A phenylalanine dominated this site: on the starting model, more of the binder's side chains rested on it than on any other residue of the target, the DUF2383 domain-containing protein from a Clostridiaceae bacterium. The target's sequence, possibly one domain of the full protein, read:
MYERTIDSLNQLILNQEEMIESYGRLIKDLEDHELKGILKKVQESHFAQMMVMSDRIIELGGEPKFDMGLIGTIDDMRYNHDRKKDLTDLENARICLDAEKFFVEKLSLFETDEIDTTSLELIQKSVNMQQENIKQLEEYINKKEVMQ

That phenylalanine was F47, on a helix. Near it sat the target's M50 and M51, with F66 and M68 on a loop, so much of the surface was greasy. Charge framed it: E21, K28, K40, E44 and D55. The binder was a 91-residue miniprotein, and it began as:
MKEKKDELEILYELFVKLFFAILDAGDANSETVKYLFRHLFEMFAKAKQGKIDEEEVERDFEEMDEDFEELGIDGEELYDALLKLIKAKKR

This is the structural model for those sequences.
Amino acid sequence: MYERTIDSLNQLILNQEEMIESYGRLIKDLEDHELKGILKKVQESHFAQMMVMSDRIIELGGEPKFDMGLIGTIDDMRYNHDRKKDLTDLENARICLDAEKFFVEKLSLFETDEIDTTSLELIQKSVNMQQENIKQLEEYINKKEVMQ
Amino acid sequence: MKEKKDELEILYELFVKLFFAILDAGDANSETVKYLFRHLFEMFAKAKQGKIDEEEVERDFEEMDEDFEELGIDGEELYDALLKLIKAKKR
């Protein structure tokens, strides 16, 4: 029986959807086209991961559960930077970096449950994808901080 | 000429394309965008499970027509791909 795996993957789908929506809101506020391009690719990776997890749930005989209109980690971090202050592109990039590190930590928490091997491989693939995105964000931030 | 895997892959690509077209055209918090995403996700999931038929697809797209038009989005490619998938599974 795969009920725990299905529940875990559905929780991860929710986290993916929260990130996708948050990036959609944040990218519209950016001025730097390089950063927009980087974050759009990160957003698309979350979508791809969400759909792979949905496919796995279906394979296990479950039902994927989607919700929209969510407030996520990026939104919370932007709110905590004082709503009256306009955030620079660099500040938004750092928020996205921190949010992605937190997301990877969430993925790792699900690796400790009674999750079948195939589903664990999907989760590890998601970790690897987002660690690569984290590296690209770090490179962008380092470049821009040196230029300041 | 059977293209079962190719037809599902084509459907997946069209779903991705339509999803981001909707997200780019609207506001993720708008009721129109939320309604479209919920319908599209449910239809896609049912199609993959073989739990959707032609009448259901036709009804769902009729319900979405005005919202697609409001956003300037053409759902016809996804509609045709869904019908093609359903026909392929009946073979």
């Amino acid at each position: 029986m795969y009920e725990r795996t299905i529940d875990s993957l559905n929780q991860l789908i929710l986290n993916q959807e929260e990130m996708i929506e948050s990036y959609g809101r944040l990218i519209k506020d950016l001025e730097d086209h390089e950063l927009k391009g980087i974050l759009k690719k990160v957003q698309e990776s979350h979508f791809a991961q969400m759909m792979v997890m949905s496919d796995r749930i279906i394979e296990l005989g479950g039902e994927p559960k989607f919700d929209m209109g969510l407030i996520g980690t990026i939104d919370d971090m932007r709110y905590n930077h004082d709503r009256k202050k306009d955030l620079t592109d660099l500040e938004n990039a750092r928020i996205c970096l921190d949010a992605e590190k937190f997301f990877v930590e969430k993925l790792s928490l699900f690796e400790t449950d009674e999750i079948d091997t195939t589903s664990l491989e999907l989760i590890q693939k998601s970790v690897n994808m987002q660690q690569e995105n984290i590296k690209q964000l770090e490179e962008y931030i380092n470049k821009k901080e040196v230029m300041q | 000429m059977k293209e079962k895997k190719d037809e599902l892959e084509i459907l997946y690509e069209l779903f991705v394309k339509l999803f981001f077209a909707i997200l780019d055209a609207g506001d993720a918090n708008s009721e129109t965008v939320k309604y479209l995403f919920r319908h599209l996700f449910e239809m896609f999931a049912k199609a993959k499970q073989g739990k959707i038929d032609e009448e259901e697809v036709e009804r769902d797209f009729e319900e979405m027509d005005e919202d697609f038009e409001e956003l300037g989005i053409d759902g016809e490619e996804l509609y045709d791909a869904l019908l093609k998938l359903i026909k392929a599974k009946k073979r």

Two of its helices did the work. On helix 1, F15, V16, F19 and F20 lay against the target's F47, while Y12 reached M51. On helix 2, F37, F41 and F44 met the target's M68, M50, F66 and M51 between them. Nothing here was measured: the structures were predicted, and each verdict on binding was drawn from how the predicted interface scored. Each step changed the best design so far, which I'll call the reference.

The first step combined three mutations, F15→I, F44→Y and A45→F. In the binder, F15 rested on the target's F47 and M51, F44 rested on M51, and the small A45 only grazed I58 and P64. The triple variant's predicted grip on the target was far tighter than before, and it became the new reference. I15 kept only light contact and Y44 stayed on M51, but F45 now covered the target's M51, S54, D55, I58 and F66. That larger greasy surface probably helped, though the three mutations were never separated.

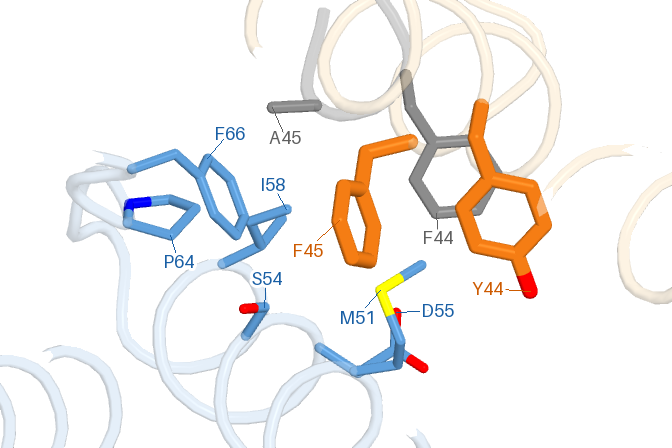
Close-up of A45→F and F44→Y, with old side chains gray, new ones orange, and the target's M51, S54, D55, I58, P64 and F66 blue. Here and below, any dashes link polar atoms that lie close in one sampled model; only those that persist from model to model count as bonds in the text.

Next came L18→V and F41→L. The binder's L18 had no steady contact with the target; F41, on helix 2, lay across the target's F47, M50, M51 and F66. So here's the deal with that pair: it was predicted to bind the target better, and it was carried forward. L41 touched the same four residues F41 had, and the backbone of the binder's L23 gained a hydrogen bond to the target's K28. Perhaps the smaller greasy side chain simply fitted well there, but the contacts don't settle it.

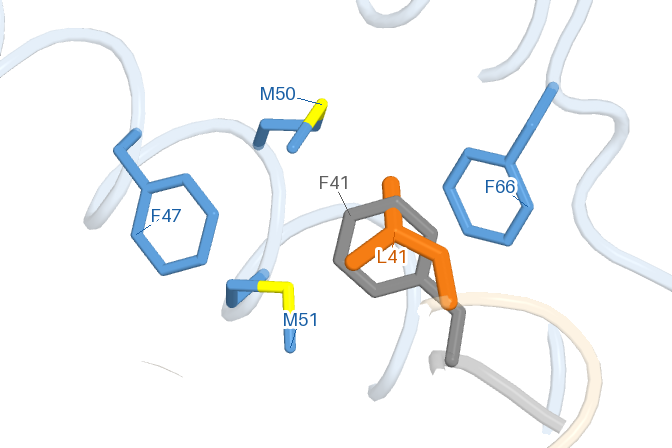
Close-up of F41→L beside the target's F47, M50, M51 and F66.

Step three took Y12→V, R38→I and F45→M together. Y12 rested on the target's M51, R38 on F66, and F45 on M51, S54, I58 and F66. Basically, the trio pushed predicted binding sharply downward, so the reference stayed. M45 held its neighbors and added P64, and I38 moved to the target's D67 and M68. V12, however, touched nothing steadily. Valine is smaller than tyrosine and has no ring, so the lost hold on M51 may have been part of the cost.

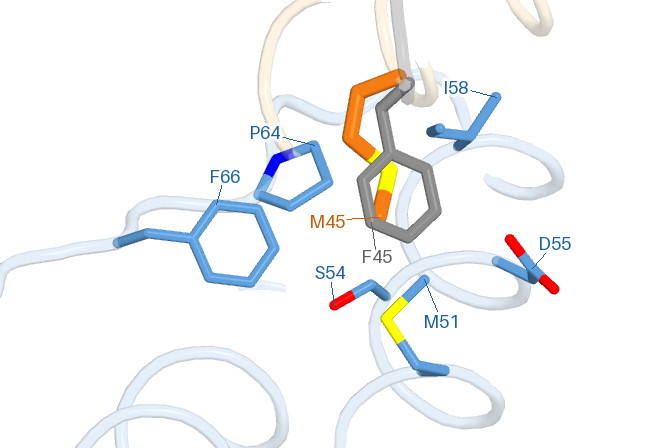
Close-up of F45→M beside the target's M51, S54, D55, I58, P64 and F66.

Then F20→K, L23→D and L41→M. The binder's F20 covered the target's Q43, E44 and F47; L23 touched G24, with its backbone bonded to K28; L41 spanned F47, M50, M51 and F66. Set against the reference, this variant was predicted to be a much weaker binder, and it was dropped. K20 lost all steady contact, D23 swapped the K28 bond for one to Q43, and M41 let go of F47. A charged lysine was likely a poor stand-in for phenylalanine beside the target's F47.

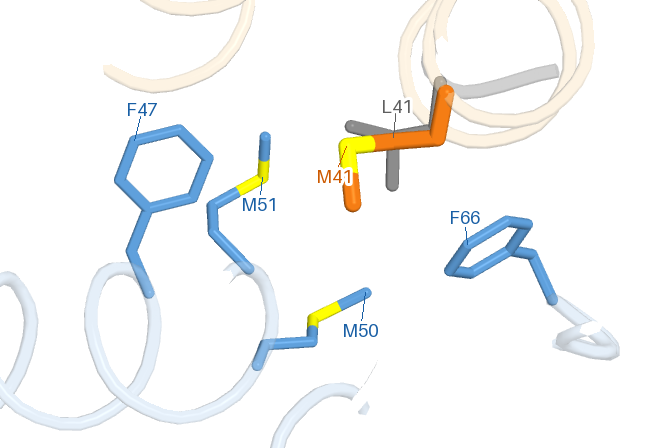
Close-up of L41→M beside the target's F47, M50, M51 and F66.

The fifth step joined Y12→I, D24→P and N29→A. Y12 again rested on the target's M51, D24 made light contact with K28 and K40, and N29, in the loop between the helices, grazed R25. Relative to the reference, the trio greatly weakened the predicted association, and the reference held. I12 and P24 had no steady contact, A29 still grazed R25, and L23's backbone bond to K28 was gone. Proline carries no negative charge to offer the target's lysines, which may have hurt.

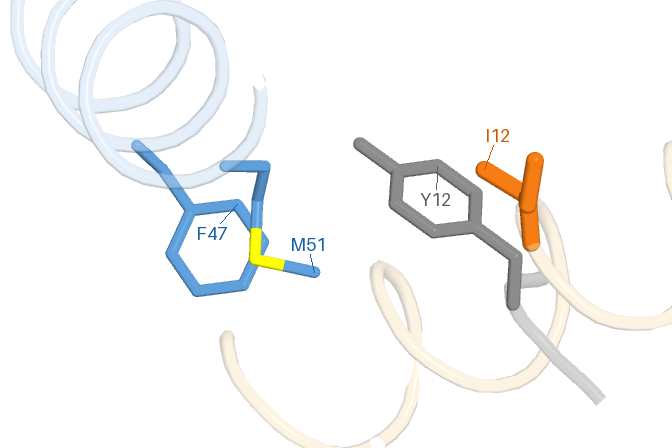
Close-up of Y12→I beside the target's F47 and M51.

Step six was a single mutation, Y12→S, at the residue resting on the target's M51. In silico, the variant's affinity declined plainly relative to the reference, which was kept. S12 made no steady contact. Serine is small and polar, so it probably couldn't replace the tyrosine's broad ring against a methionine. With only one mutation in play, the loss belonged to this position.

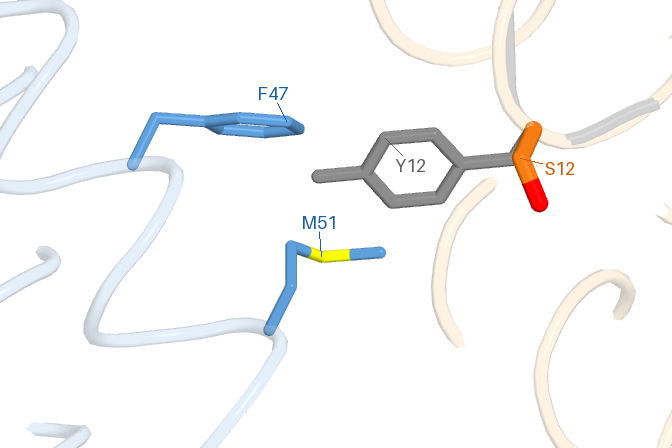
Close-up of Y12→S beside the target's F47 and M51.

After that, F20→W, D24→L and F45→Y. F20 lay on the target's Q43, E44 and F47, D24 sat lightly by K28 and K40, and F45 rested on M51, S54, I58 and F66. The triple variant's grip was predicted to be far looser than before, so it went no further. Y45 actually gained contacts, including hydrogen bonds to D55 and to the backbone of M51. But W20 no longer touched F47, L24 touched nothing steadily, and L23's backbone bond to K28 disappeared. Losing greasy contact with F47 may have outweighed the new bonds.

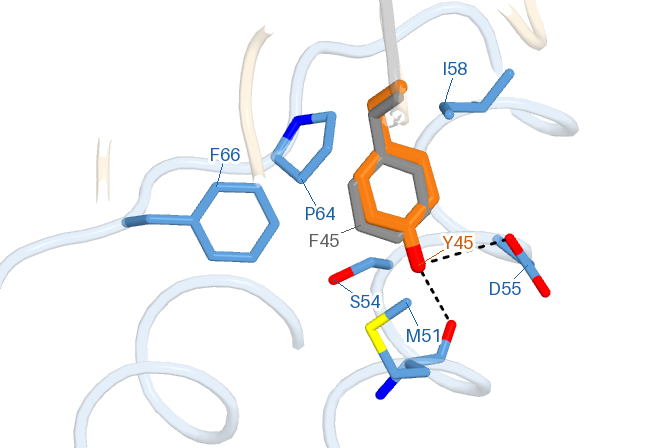
Close-up of F45→Y beside the target's M51, S54, D55, I58, P64 and F66.

Step eight paired F20→E with K34→Y. F20 had its usual place on the target's Q43, E44 and F47; K34, on helix 2, lay against G69. So here's the deal with this pair: it was predicted to bind the target far worse, and the reference survived. Y34 found new partners in the target's E21 and G24, with a hydrogen bond to E21's backbone, yet E20 had no steady contact. A negative side chain near the target's E44 was probably unwelcome.

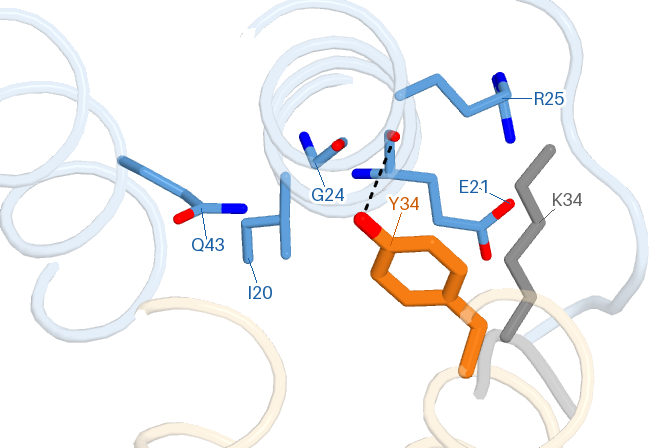
Close-up of K34→Y, with the old binder laid onto the new pose, beside the target's I20, E21, G24, R25 and Q43.

Now a single mutation on helix 2, F37→R. The binder's F37 rested on the target's M68. Basically, F37→R pushed predicted binding upward, and it became the new reference. R37 turned to the target's E21 and formed a salt bridge. Opposite charges suit each other, so that bridge may have helped, though the contacts couldn't show whether it mattered more than simply removing the phenylalanine.

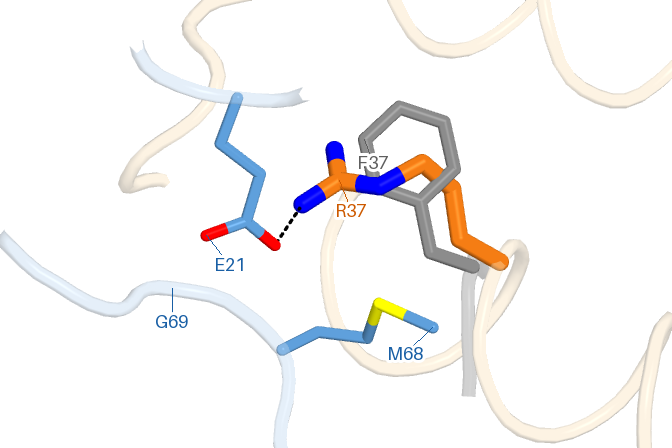
Close-up of F37→R beside the target's E21, M68 and G69.

From that design, step ten took V16→I, F20→Y and K34→L. V16 lay on the target's F47, F20 on Q43, E44 and F47, and K34 on M68 and G69. Set against the reference, the variant was predicted to be a weaker binder, and the reference stood. I16 and L34 kept their old contacts, but Y20 held only Q43, and the salt bridge from the binder's D24 to the target's K40 was lost. Tyrosine's added polarity may have suited the spot by F47 less well.

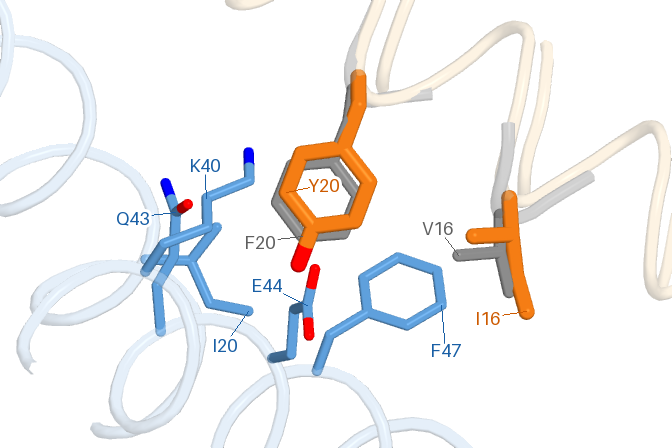
Close-up of F20→Y and V16→I beside the target's I20, K40, Q43, E44 and F47.

Step eleven was F19→Q, R37→L and Q49→R. F19 touched the target's I20 and F47, R37 bridged to E21, and Q49 lay against I58. Relative to the reference, the trio weakened the predicted association, so nothing was carried forward. Q19 kept F47 but not I20, L37 shifted to M68, and R49 stayed on I58. A polar glutamine against the greasy F47 was one plausible cost, but the trial couldn't isolate it.

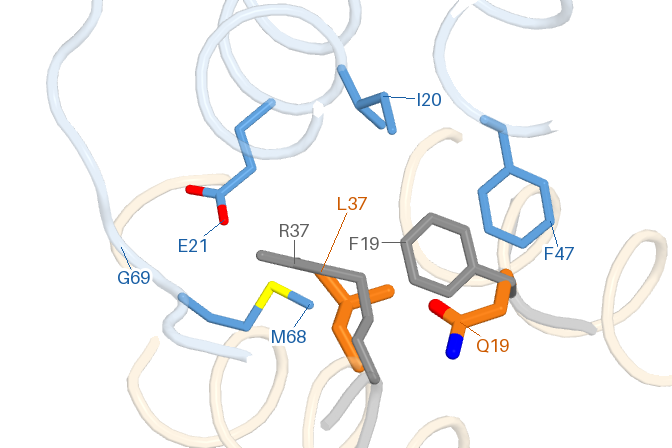
Close-up of F19→Q and R37→L beside the target's I20, E21, F47, M68 and G69.

Next, the loop alone: N29→E, where the asparagine grazed the target's R25. In silico, the variant's affinity was on par with the reference, which remained in place. E29 still only grazed R25. Opposite charges might have been expected to help, but so light a contact probably left them little to work with.

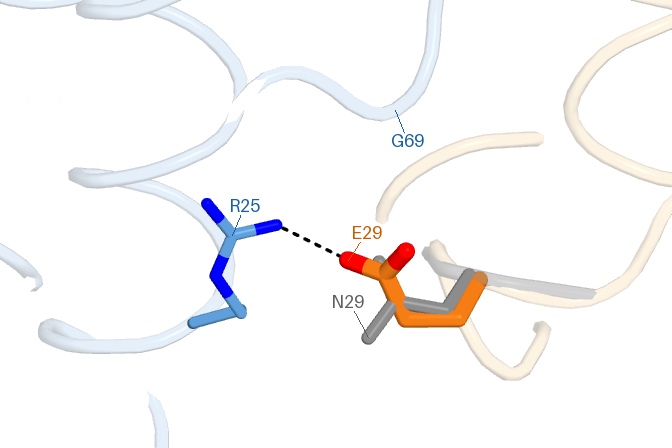
Close-up of N29→E beside the target's R25 and G69.

Step thirteen went back to position 37 with R37→S, removing the arginine that bridged to the target's E21. The variant's predicted grip was no tighter or looser than before, and the reference stayed. S37 lay against M68 instead. Serine has no charge to pair with E21, so the salt bridge was probably not essential.

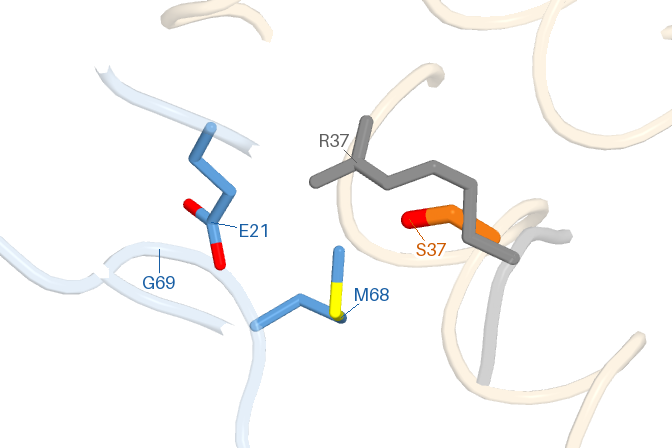
Close-up of R37→S beside the target's E21, M68 and G69.

Then N29→G, in the loop again, at the residue grazing the target's R25. So here's the deal with the glycine variant: it was predicted to bind the target about the same, and the reference didn't change. G29 lightly touched E21 as well as R25. With contact this slight, the side chain probably had little influence.

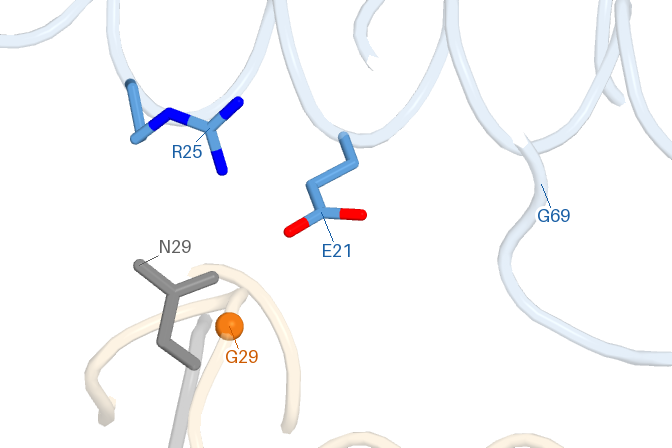
Close-up of N29→G beside the target's E21, R25 and G69.

Step fifteen combined D24→N, K34→D and L41→Q. D24 bridged to the target's K40, with its backbone bonded to K28; K34 lay on M68 and G69; L41 covered F47, M51 and F66. Basically, the trio pushed predicted binding steeply downward, and the reference held. The whole pose shifted. N24 kept a hydrogen bond to K40, Q41 held only F47, and D34 ended up close to the target's E21. Two negative charges side by side likely repelled each other.

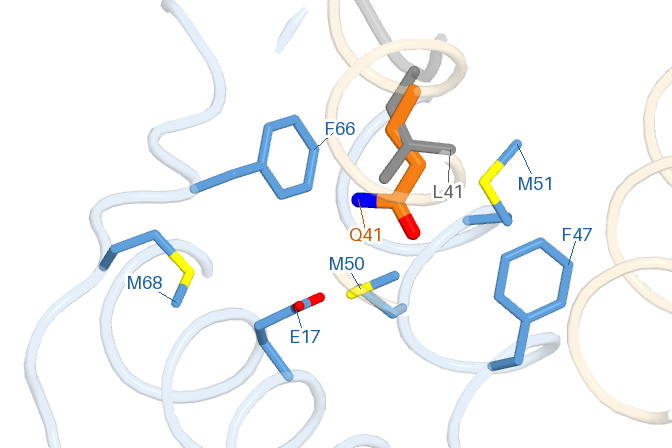
Close-up of L41→Q beside the target's E17, F47, M50, M51, F66 and M68.

Next were Y12→M and Y44→W, two residues that both rested on the target's M51. Set against the reference, the pair was predicted to be a weaker binder and was set aside. Yet M12 and W44 both still lay against M51, so the contacts didn't explain the drop.

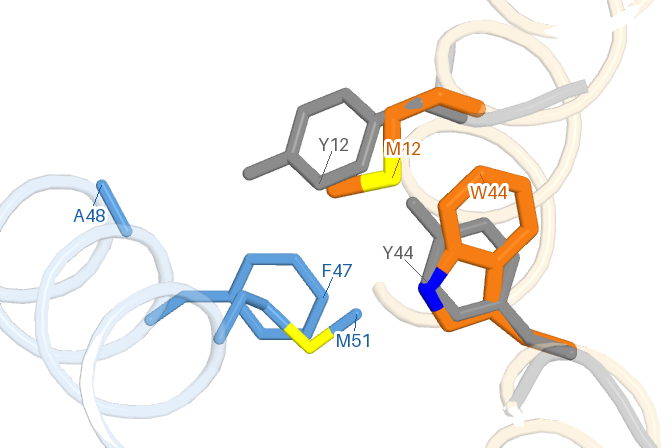
Close-up of Y12→M and Y44→W beside the target's F47, A48 and M51.

Step seventeen brought Y12→L, D24→Q and K34→S. Y12 rested on the target's M51, D24 held K40 by charge and K28 through its backbone, and K34 touched M68 and G69. Relative to the reference, the trio weakened the predicted association, and the reference stayed. L12 only grazed M51, S34 lost G69, and Q24 kept the backbone bond but not the salt bridge. Glutamine is neutral, so losing the charge pair with K40 may have contributed.

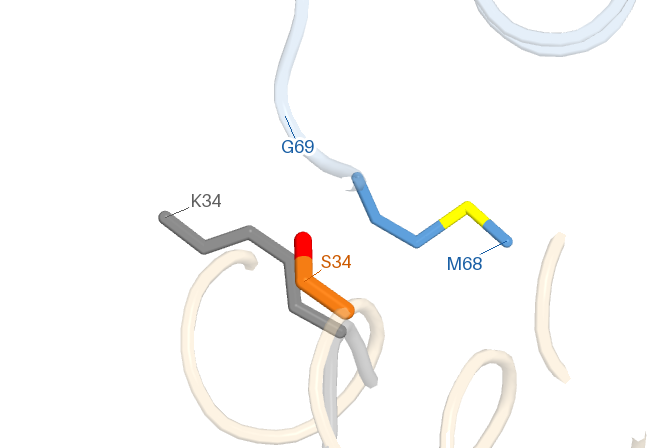
Close-up of K34→S beside the target's M68 and G69.

Then F19→I by itself, at the phenylalanine touching the target's I20 and F47. In silico, its affinity was on par with the reference, which was retained. I19 kept F47 and gave up I20, while the binder's F20 gained K40 and R38 gained M68. Isoleucine is also greasy, which probably let it stand in beside F47.

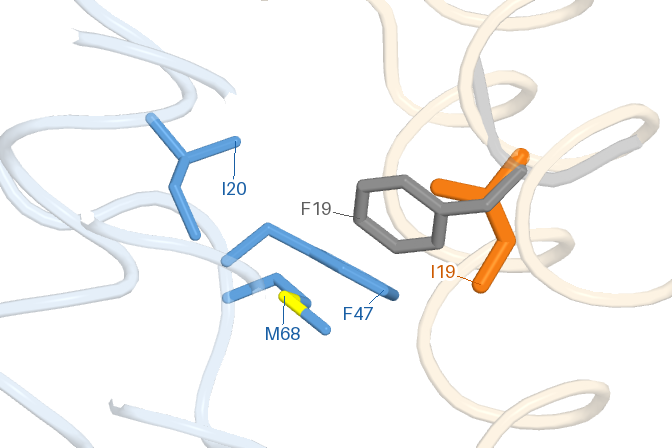
Close-up of F19→I beside the target's I20, F47 and M68.

The last step was L23→W, on helix 1, where the leucine lightly touched the target's I20, G24, K28 and Q43. The variant's predicted grip was looser than before, so the reference stood. Oddly, W23 rested more fully on I20, E21 and G24, its backbone bonded to K28, and the binder's K51 gained a salt bridge to E63. The contacts alone didn't account for the loss.

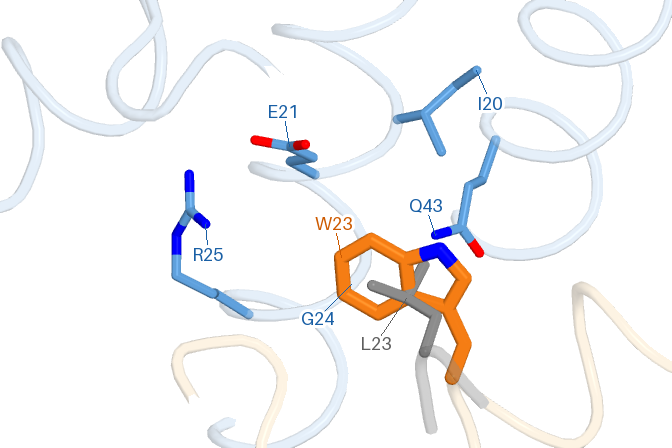
Close-up of L23→W beside the target's I20, E21, G24, R25 and Q43.

That left the F37→R design as the overall best, predicted to bind far better than the starting design. It carried F15→I, L18→V, F37→R, F41→L, F44→Y and A45→F:
MKEKKDELEILYELIVKVFFAILDAGDANSETVKYLRRHLLEMYFKAKQGKIDEEEVERDFEEMDEDFEELGIDGEELYDALLKLIKAKKR

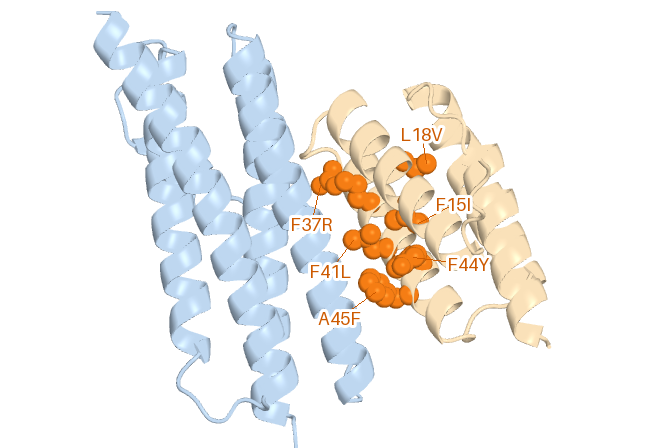
The whole final complex, with the target pale blue, the binder pale orange, and the side chains that differ from the start shown as orange spheres.

So what did this target want from a binder, as far as the predictions went? They favored greasy side chains around the target's F47, M51 and F66. At position 20 they favored phenylalanine: lysine, glutamate, tryptophan and tyrosine all lost contact with F47, though always in company with other mutations. Position 12 favored tyrosine against M51. Serine alone was worse, and valine, isoleucine, leucine and methionine all sat in losing combinations. Position 19 accepted isoleucine as well as phenylalanine, while glutamine appeared only in a losing trio.

On helix 2, phenylalanine at 45 and leucine at 41 arrived with gains, and their replacements came with losses, but none of those changes was tested alone. Position 37 favored arginine over phenylalanine, with serine just as good, so the bridge to E21 looked optional.

Aspartate at 24 suited the target's K40, and every design that replaced it fell, again with other mutations present. Lysine at 34 was likewise safest left alone, and a negative charge there, near E21, looked risky. The loop at 29 was forgiving. And more contact wasn't always better: tryptophan at 23 touched more of the target and was still predicted to bind worse.